Changing a minibinder against acyl carrier protein, one residue at a time

The target was an acyl carrier protein from Alphaproteobacteria, a type of small protein that ferries growing acyl chains between enzymes.

Target sequence: MSCNCIIEFNAAAYIRDRLCATVKHCLGIRVSEVKLGHRLIEDLHCDSIDHVEIAMAIEDRFGIAITDDEAARCSTVADYADLIGDKLKAAFPAAGGAQCAAS

Starting binder, 85 residues: SAAALARLMRIMREVREAVEALDERRVREVGEEAARELSARDLIAVYRLMKRMKNESRNPEEREIAEREMKVYDRIIHAKRAAEQ

Predicted starting complex, target first:
């Protein structure tokens, strides 16, 4: 497995774990668990303000900015994971060449 | 803090009074003040309190007022987010 593959795998797992925990924290006892495949409206029953709170919590956790338009385009938790990944790549382009680490 | 809580309670009272009076100009004025003076986190907490009252109160009049208050806070929260972006 190449160094780039290990770094990308670890980043994806890091994002997934942190994101799912963040969404679970925002929704609390209203949901038993949060997975990438969960749909925000249909599965997690998010209303307009839940979407705002989730976006704000993600901004705080990952140090990124999410507009209301970007948040509105996220239908699943996985959509947020993709958005986070894109924003982190844009903010830290040199990190893609970071040293290899076993995982 | 005591001052932050007093500010929150005053704004909640003013929104309720404007909603009860069906005074849309006053709702807009208080909403702009709320967006300036309260954090998004506090506004969301109030929204959720109003949503609980809408869903759980046994008093139909309280449910109707709470629903109208929810809509006001929903609008305030979104306007505040847009202004901060």
């Amino acid at each position: 497995m190449s160094c780039n593959c290990i770094i990308e795998f670890n980043a994806a797992a890091y994002i997934r774990d942190r994101l799912c925990a963040t969404v679970k924290h925002c929704l609390g006892i209203r949901v038993s668990e949060v997975k990438l495949g969960h749909r925000l409206i249909e599965d997690l029953h998010c209303d307009s303000i839940d979407h705002v709170e989730i976006a704000m919590a993600i901004e705080d956790r990952f140090g990124i900015a999410i507009t209301d338009d970007e948040a509105a385009r996220c239908s699943t938790v996985a959509d947020y994971a993709d958005l986070i990944g894109d924003k982190l790549k844009a903010a830290f382009p040199a990190a893609g060449g970071a040293q290899c680490a076993a995982s | 803090s005591a001052a932050a809580l007093a500010r929150l309670m005053r704004i909640m009272r003013e929104v309720r009074e404007a909603v009860e009076a069906l005074d849309e100009r006053r709702v807009r004025e208080v909403g702009e003040e709320a967006a300036r003076e309260l954090s998004a986190r506090d506004l969301i907490a109030v929204y959720r309190l109003m949503k609980r009252m809408k869903n759980e109160s046994r008093n139909p009049e309280e449910r109707e007022i709470a629903e109208r208050e929810m809509k006001v806070y929903d609008r305030i929260i979104h306007a505040k987010r847009a202004a901060e972006q």

The site was a mostly helical, acidic surface spanning the target's Asp47 to Asp68, with Cys26 and Arg30 alongside and the nonpolar Ile49, Val52 and Met56 among the charges. The binder faced it with its third and fourth helices. All structures and binding outcomes here were predictions from modeled interfaces, and none was measured. Each mutant was compared with the current lead, initially the starting binder.

1. The sequence containing Y47N was predicted to bind the target far more loosely. Tyr47, on the binder's third helix, had hydrogen-bonded to the target's Asp47 and rested against its Ile49. Asparagine is probably too short to do both jobs, though the mutant could not be placed reliably enough to check.

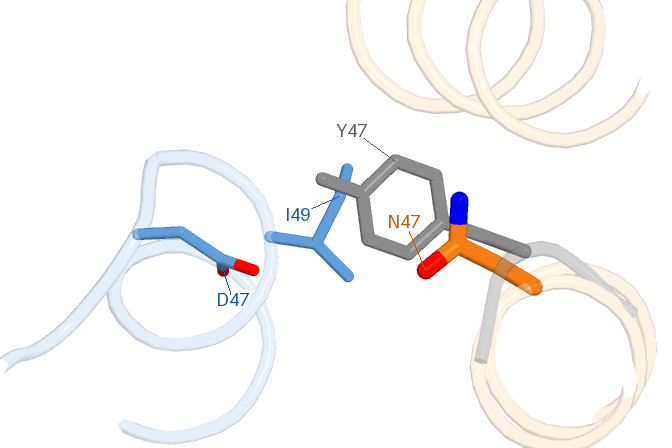
Y47N beside the target's Asp47 and Ile49, with the old side chain gray, the new one orange and target residues blue. Here and below, any dashes link polar atoms that lie close in one sampled model; a bond that most other predictions lack is treated as absent in the text.

2. R81E, placed in the current lead, seemed highly unfavorable to predicted binding. Arg81, on the binder's fourth helix, had formed salt bridges with the target's Glu59 and Asp68 and a hydrogen bond to the Ile66 backbone. No dependable pose emerged, but glutamate would presumably be repelled by those acids.

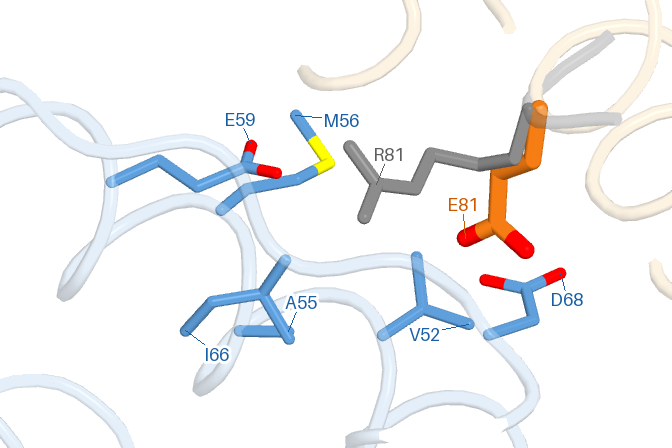
R81E laid onto the earlier design's pose, near the target's Glu59, Ile66 and Asp68.

3. According to the structural model, H78S greatly decreased binding. His78, on the fourth helix, had hydrogen-bonded to the target's Ser48 and leaned on both Ser48 and Val52. The mutant's placement was uncertain. Serine can hydrogen-bond too, but likely lacked the ring's reach and bulk.

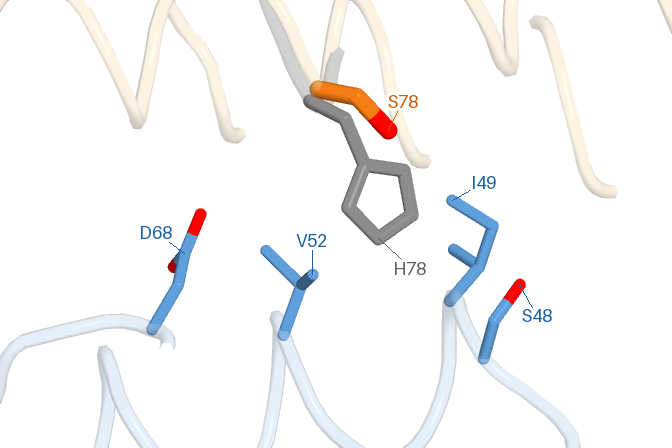
H78S with the target's Ser48, Ile49, Val52 and Asp68.

4. Adding H78R was expected to weaken binding. The loss was smaller than with serine, although this complex was also unresolved. Arginine's length and charge may have partly compensated on an acidic surface, without reproducing histidine's fit against the target's Ser48 and Val52.

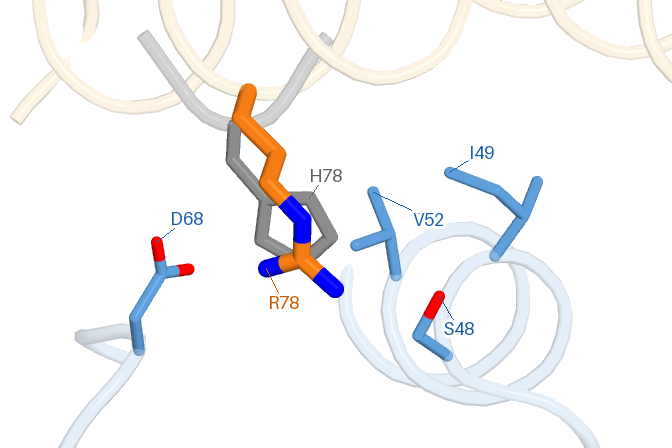
H78R with the target's Ser48, Ile49, Val52 and Asp68.

5. I77W gave a much worse predicted binder. Ile77, on the fourth helix, had made a nonpolar contact with the target's Ile49. Tryptophan is also hydrophobic, so its much greater bulk was the likely problem, but there was no trustworthy pose to confirm a clash.

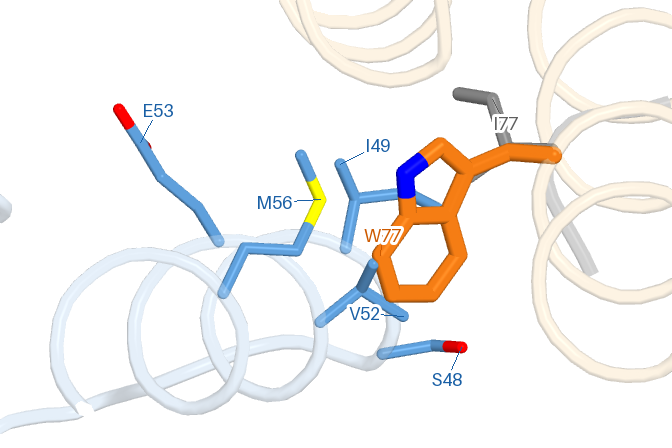
I77W laid onto the earlier design's pose, near the target's Ile49, Val52 and Met56.

6. The sequence containing H78D bound far more loosely in the prediction, with no clear docking arrangement. Aspartate removed the ring that had met the target's Ser48 and Val52 and added negative charge facing an acidic protein. With serine and arginine also losing, histidine's shape and hydrogen bonding seemed to matter together.

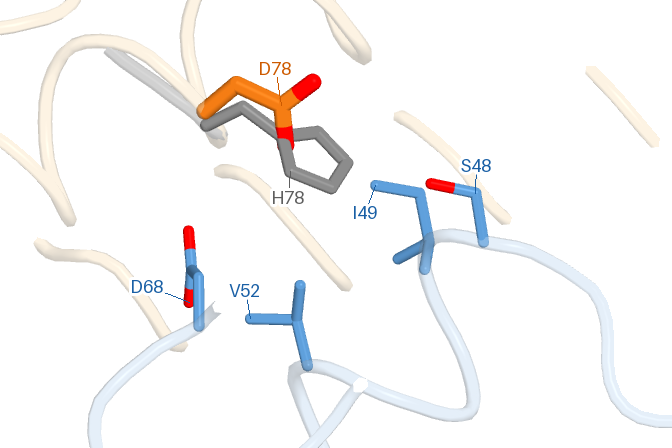
H78D laid onto the earlier design's pose, near the target's Ser48, Val52 and Asp68.

7. Y47K appeared very unfavorable to modeled binding. Lysine could in principle pair with the target's Asp47, yet the model found no convincing complex. A flexible, charged chain was probably a poor substitute for an aromatic ring against the target's Ile49.

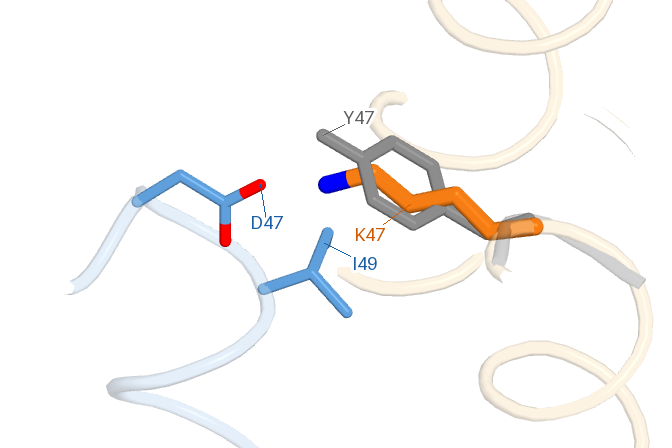
Y47K laid onto the earlier design's pose, near the target's Asp47 and Ile49.

8. By the model's account, A40Q left binding about the same. Ala40, on the third helix, touched the target's Met56, and glutamine did likewise. The position apparently had room for a longer polar side chain but gained nothing from it, so alanine stayed.

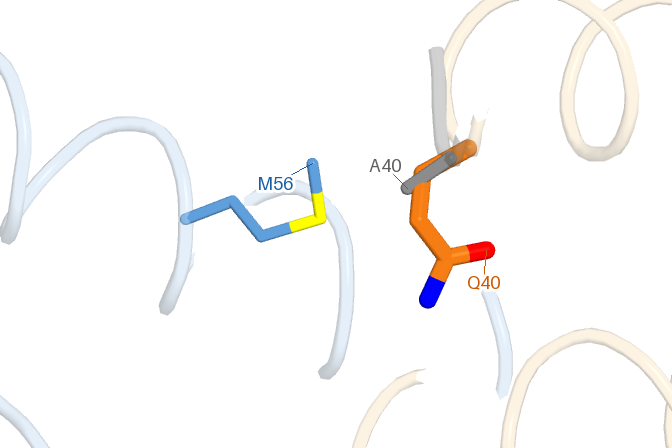
A40Q beside the target's Met56.

9. Introducing R81Q was expected to make binding much weaker. Glutamine can donate hydrogen bonds but cannot form arginine's salt bridges with the target's Glu59 and Asp68, and no reliable pose was found. Since a neutral residue fared badly as well as an acidic one, arginine's positive charge and reach were probably important in themselves.

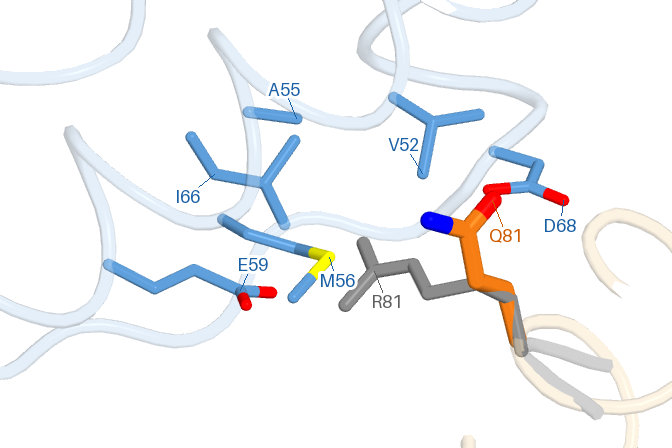
R81Q laid onto the earlier design's pose, near the target's Glu59, Ile66 and Asp68.

10. K51N made for a far worse binder in the model, and its position on the target was left in doubt. Lys51, on the third helix, had formed a salt bridge with the target's Asp47 while lying near the like-charged Arg30. Short, neutral asparagine would relieve that repulsion, but the salt bridge was apparently worth more.

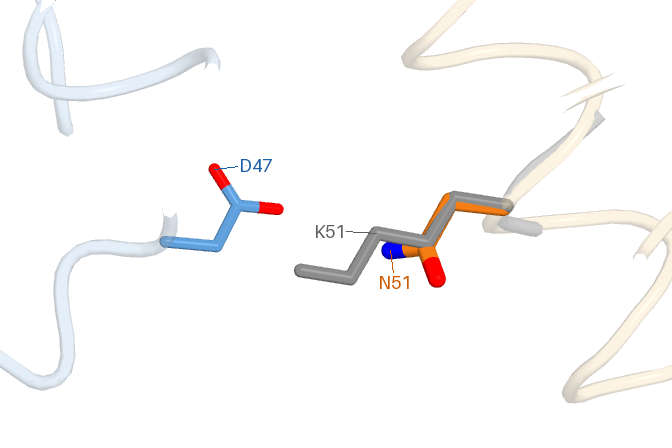
K51N laid onto the earlier design's pose, near the target's Asp47.

11. The sequence with R48L was computed to bind much more loosely. The binder's Arg48, on the third helix, had paired with the target's Asp50 and Glu53, also close to Arg30. The mutant gave no firm pose, but leucine would offer those carboxylates no partner, which likely explains the loss.

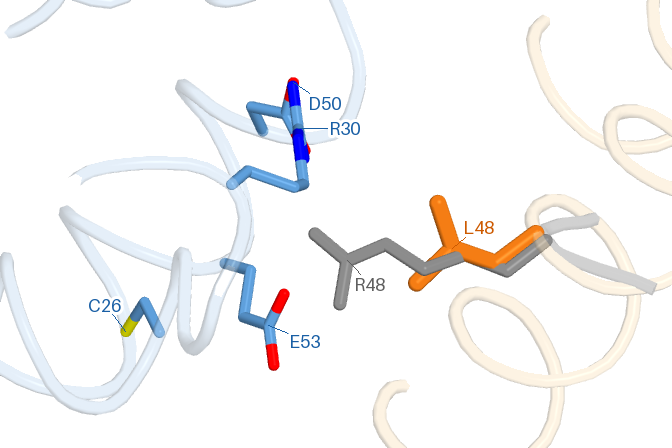
R48L laid onto the earlier design's pose, near the target's Arg30, Asp50 and Glu53.

12. Y47F seemed unfavorable to predicted binding, though less so than asparagine or lysine at this position. Phenylalanine kept the contact with the target's Ile49 but lost the hydrogen bond to Asp47. A new hydrogen bond from the binder's Asp74 to the target's Ser48 did not make up the difference. This suggested that tyrosine's ring and hydroxyl each contributed.

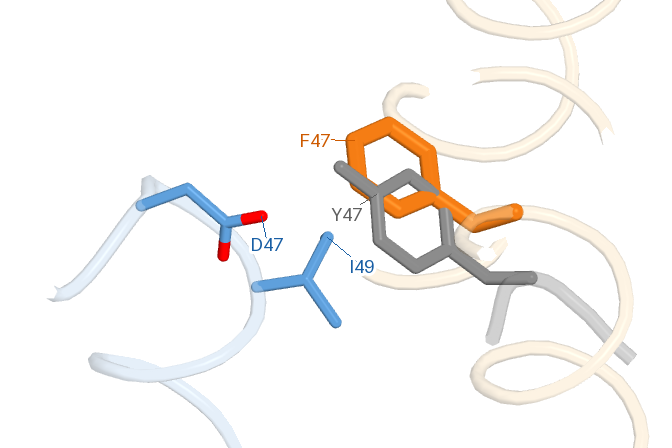
Y47F beside the target's Asp47 and Ile49.

13. According to the structural model, M9E increased binding, and this mutant became the current lead. Position 9 lay on the binder's first helix, where neither methionine nor glutamate made lasting contact with the target. The contacts did not explain the gain.

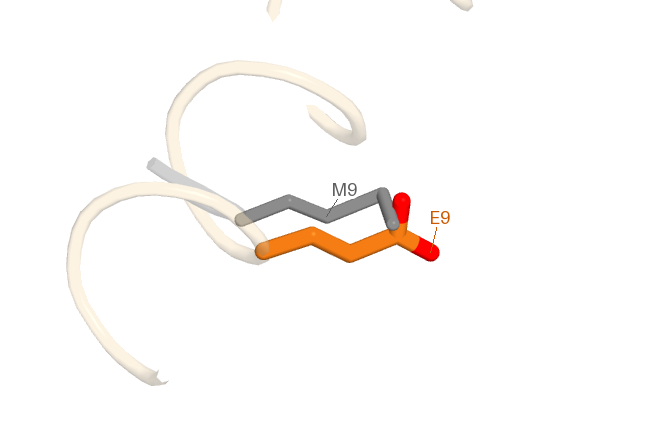
M9E, with no target residue close enough to be drawn.

14. Adding R48K to the M9E lead was expected to tighten binding, and the change was kept. Lysine retained the salt bridge to the target's Glu53, gave up the one to Asp50, and no longer sat close to Arg30, although the binder's Lys51 did. Given the leucine result, the position seemed to need a positive charge, and lysine may have supplied it with less repulsion.

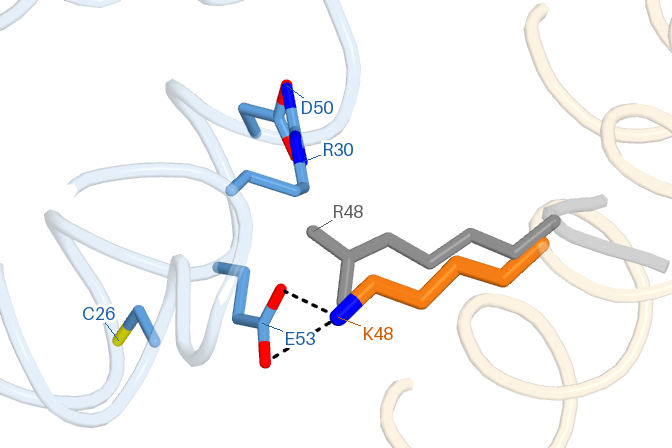
R48K with the target's Cys26, Arg30, Asp50 and Glu53.

15. Y47S produced a much worse predicted binder, with no credible pose. In the current lead, Tyr47 lay against the target's Asp47 and Ile49 and hydrogen-bonded to Asp47. Serine kept a hydroxyl, but presumably could not deliver it that far or cover the nonpolar surface.

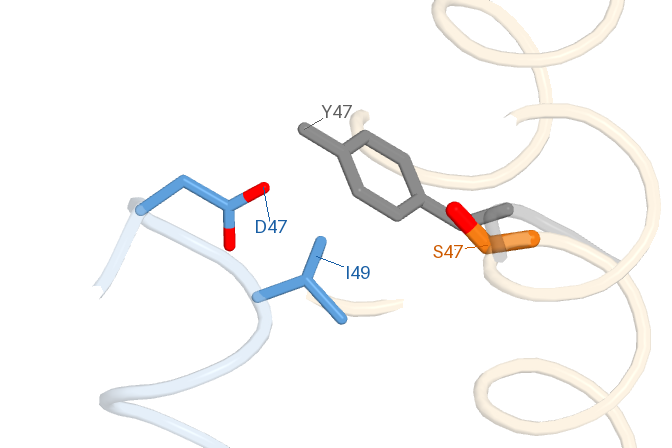
Y47S beside the target's Asp47 and Ile49.

16. The sequence containing V46I was predicted to bind about as tightly as the current lead. Although position 46 was on the third helix, neither valine nor the slightly larger isoleucine engaged the target consistently. Valine was retained.

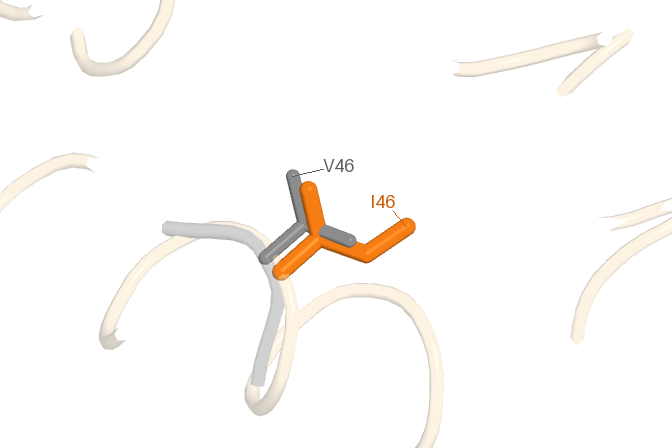
V46I, with no target residue near enough to be drawn.

17. K51R, placed in the current lead, appeared favorable to modeled binding and was carried forward. Arginine kept the salt bridge to the target's Asp47 and added one to Asp50, the acid that position 48 had released. Its broad guanidinium group can span neighboring carboxylates, which probably outweighed its continued proximity to the target's Arg30.

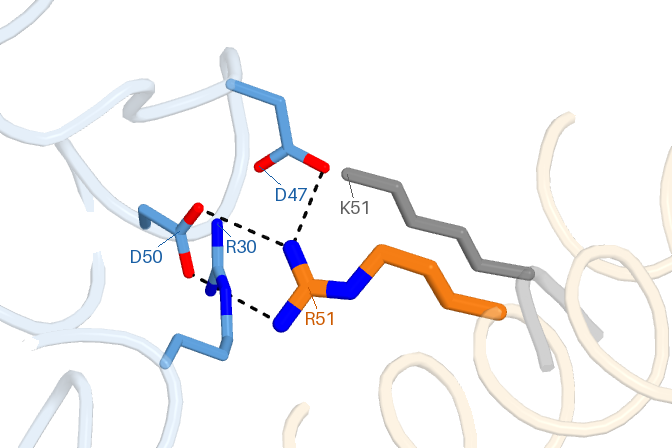
K51R with the target's Arg30, Asp47 and Asp50.

18. In the structural model, D74E left binding essentially unaffected. Asp74, on the fourth helix, had touched the target's Ile49. The longer glutamate kept that contact and hydrogen-bonded to the target's Ser48, while the binder's Gln85 gained a hydrogen bond to the target's Asp68 backbone. The extra bonds brought no clear predicted benefit, so aspartate stayed.

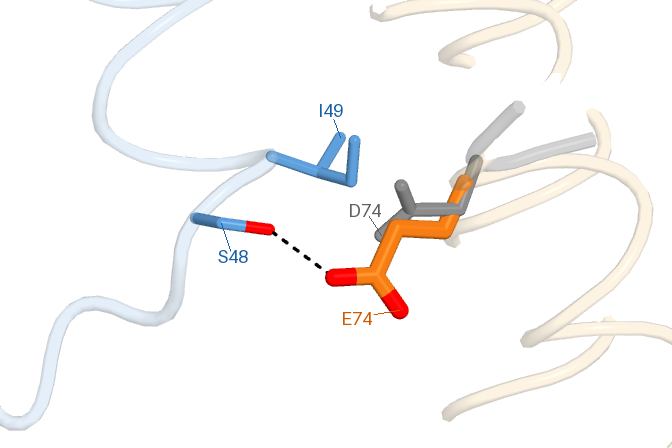
D74E beside the target's Ser48 and Ile49.

The best design overall was M9E+R48K+K51R, which had a confidently modeled interface and was predicted to bind far better than the start.

Final sequence: SAAALARLERIMREVREAVEALDERRVREVGEEAARELSARDLIAVYKLMRRMKNESRNPEEREIAEREMKVYDRIIHAKRAAEQ

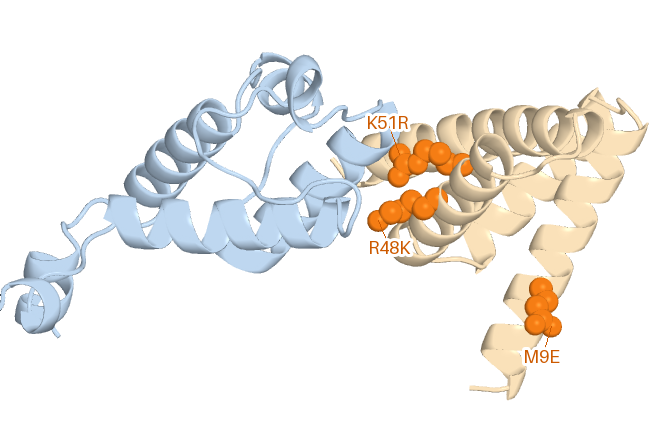
The whole final complex, with the target pale blue, the binder pale orange and the side chains that differ from the start as orange spheres.

For this target, the predictions favored a nonpolar center flanked by well-placed positive charges. In the center, the binder's Ile44, Tyr47 and Ile77 gathered around the target's Ile49, with Ile44 (never varied) also reaching Met56. Position 47 did best with tyrosine, offering a ring to Ile49 and a hydroxyl to the target's Asp47. Position 77 preferred isoleucine to bulky tryptophan, and position 78 preferred histidine, hydrogen-bonded to the target's Ser48.

Among the charges, the models favored binder Arg81 for the target's Glu59, Asp68 and Ile66 backbone, binder Arg51 for Asp47 and Asp50, and binder Lys48 for Glu53. In the final model, Lys48 also hydrogen-bonded to the target's Cys26 backbone, and the binder's untested Arg41 paired with the target's Asp60. Glu9 was favored for reasons the contacts left unclear, while the changes at 40, 46 and 74 made little difference.

The predictions argued against removing the positive charge at binder positions 48, 51 or 81, replacing the rings at 47 or 78, and overfilling position 77.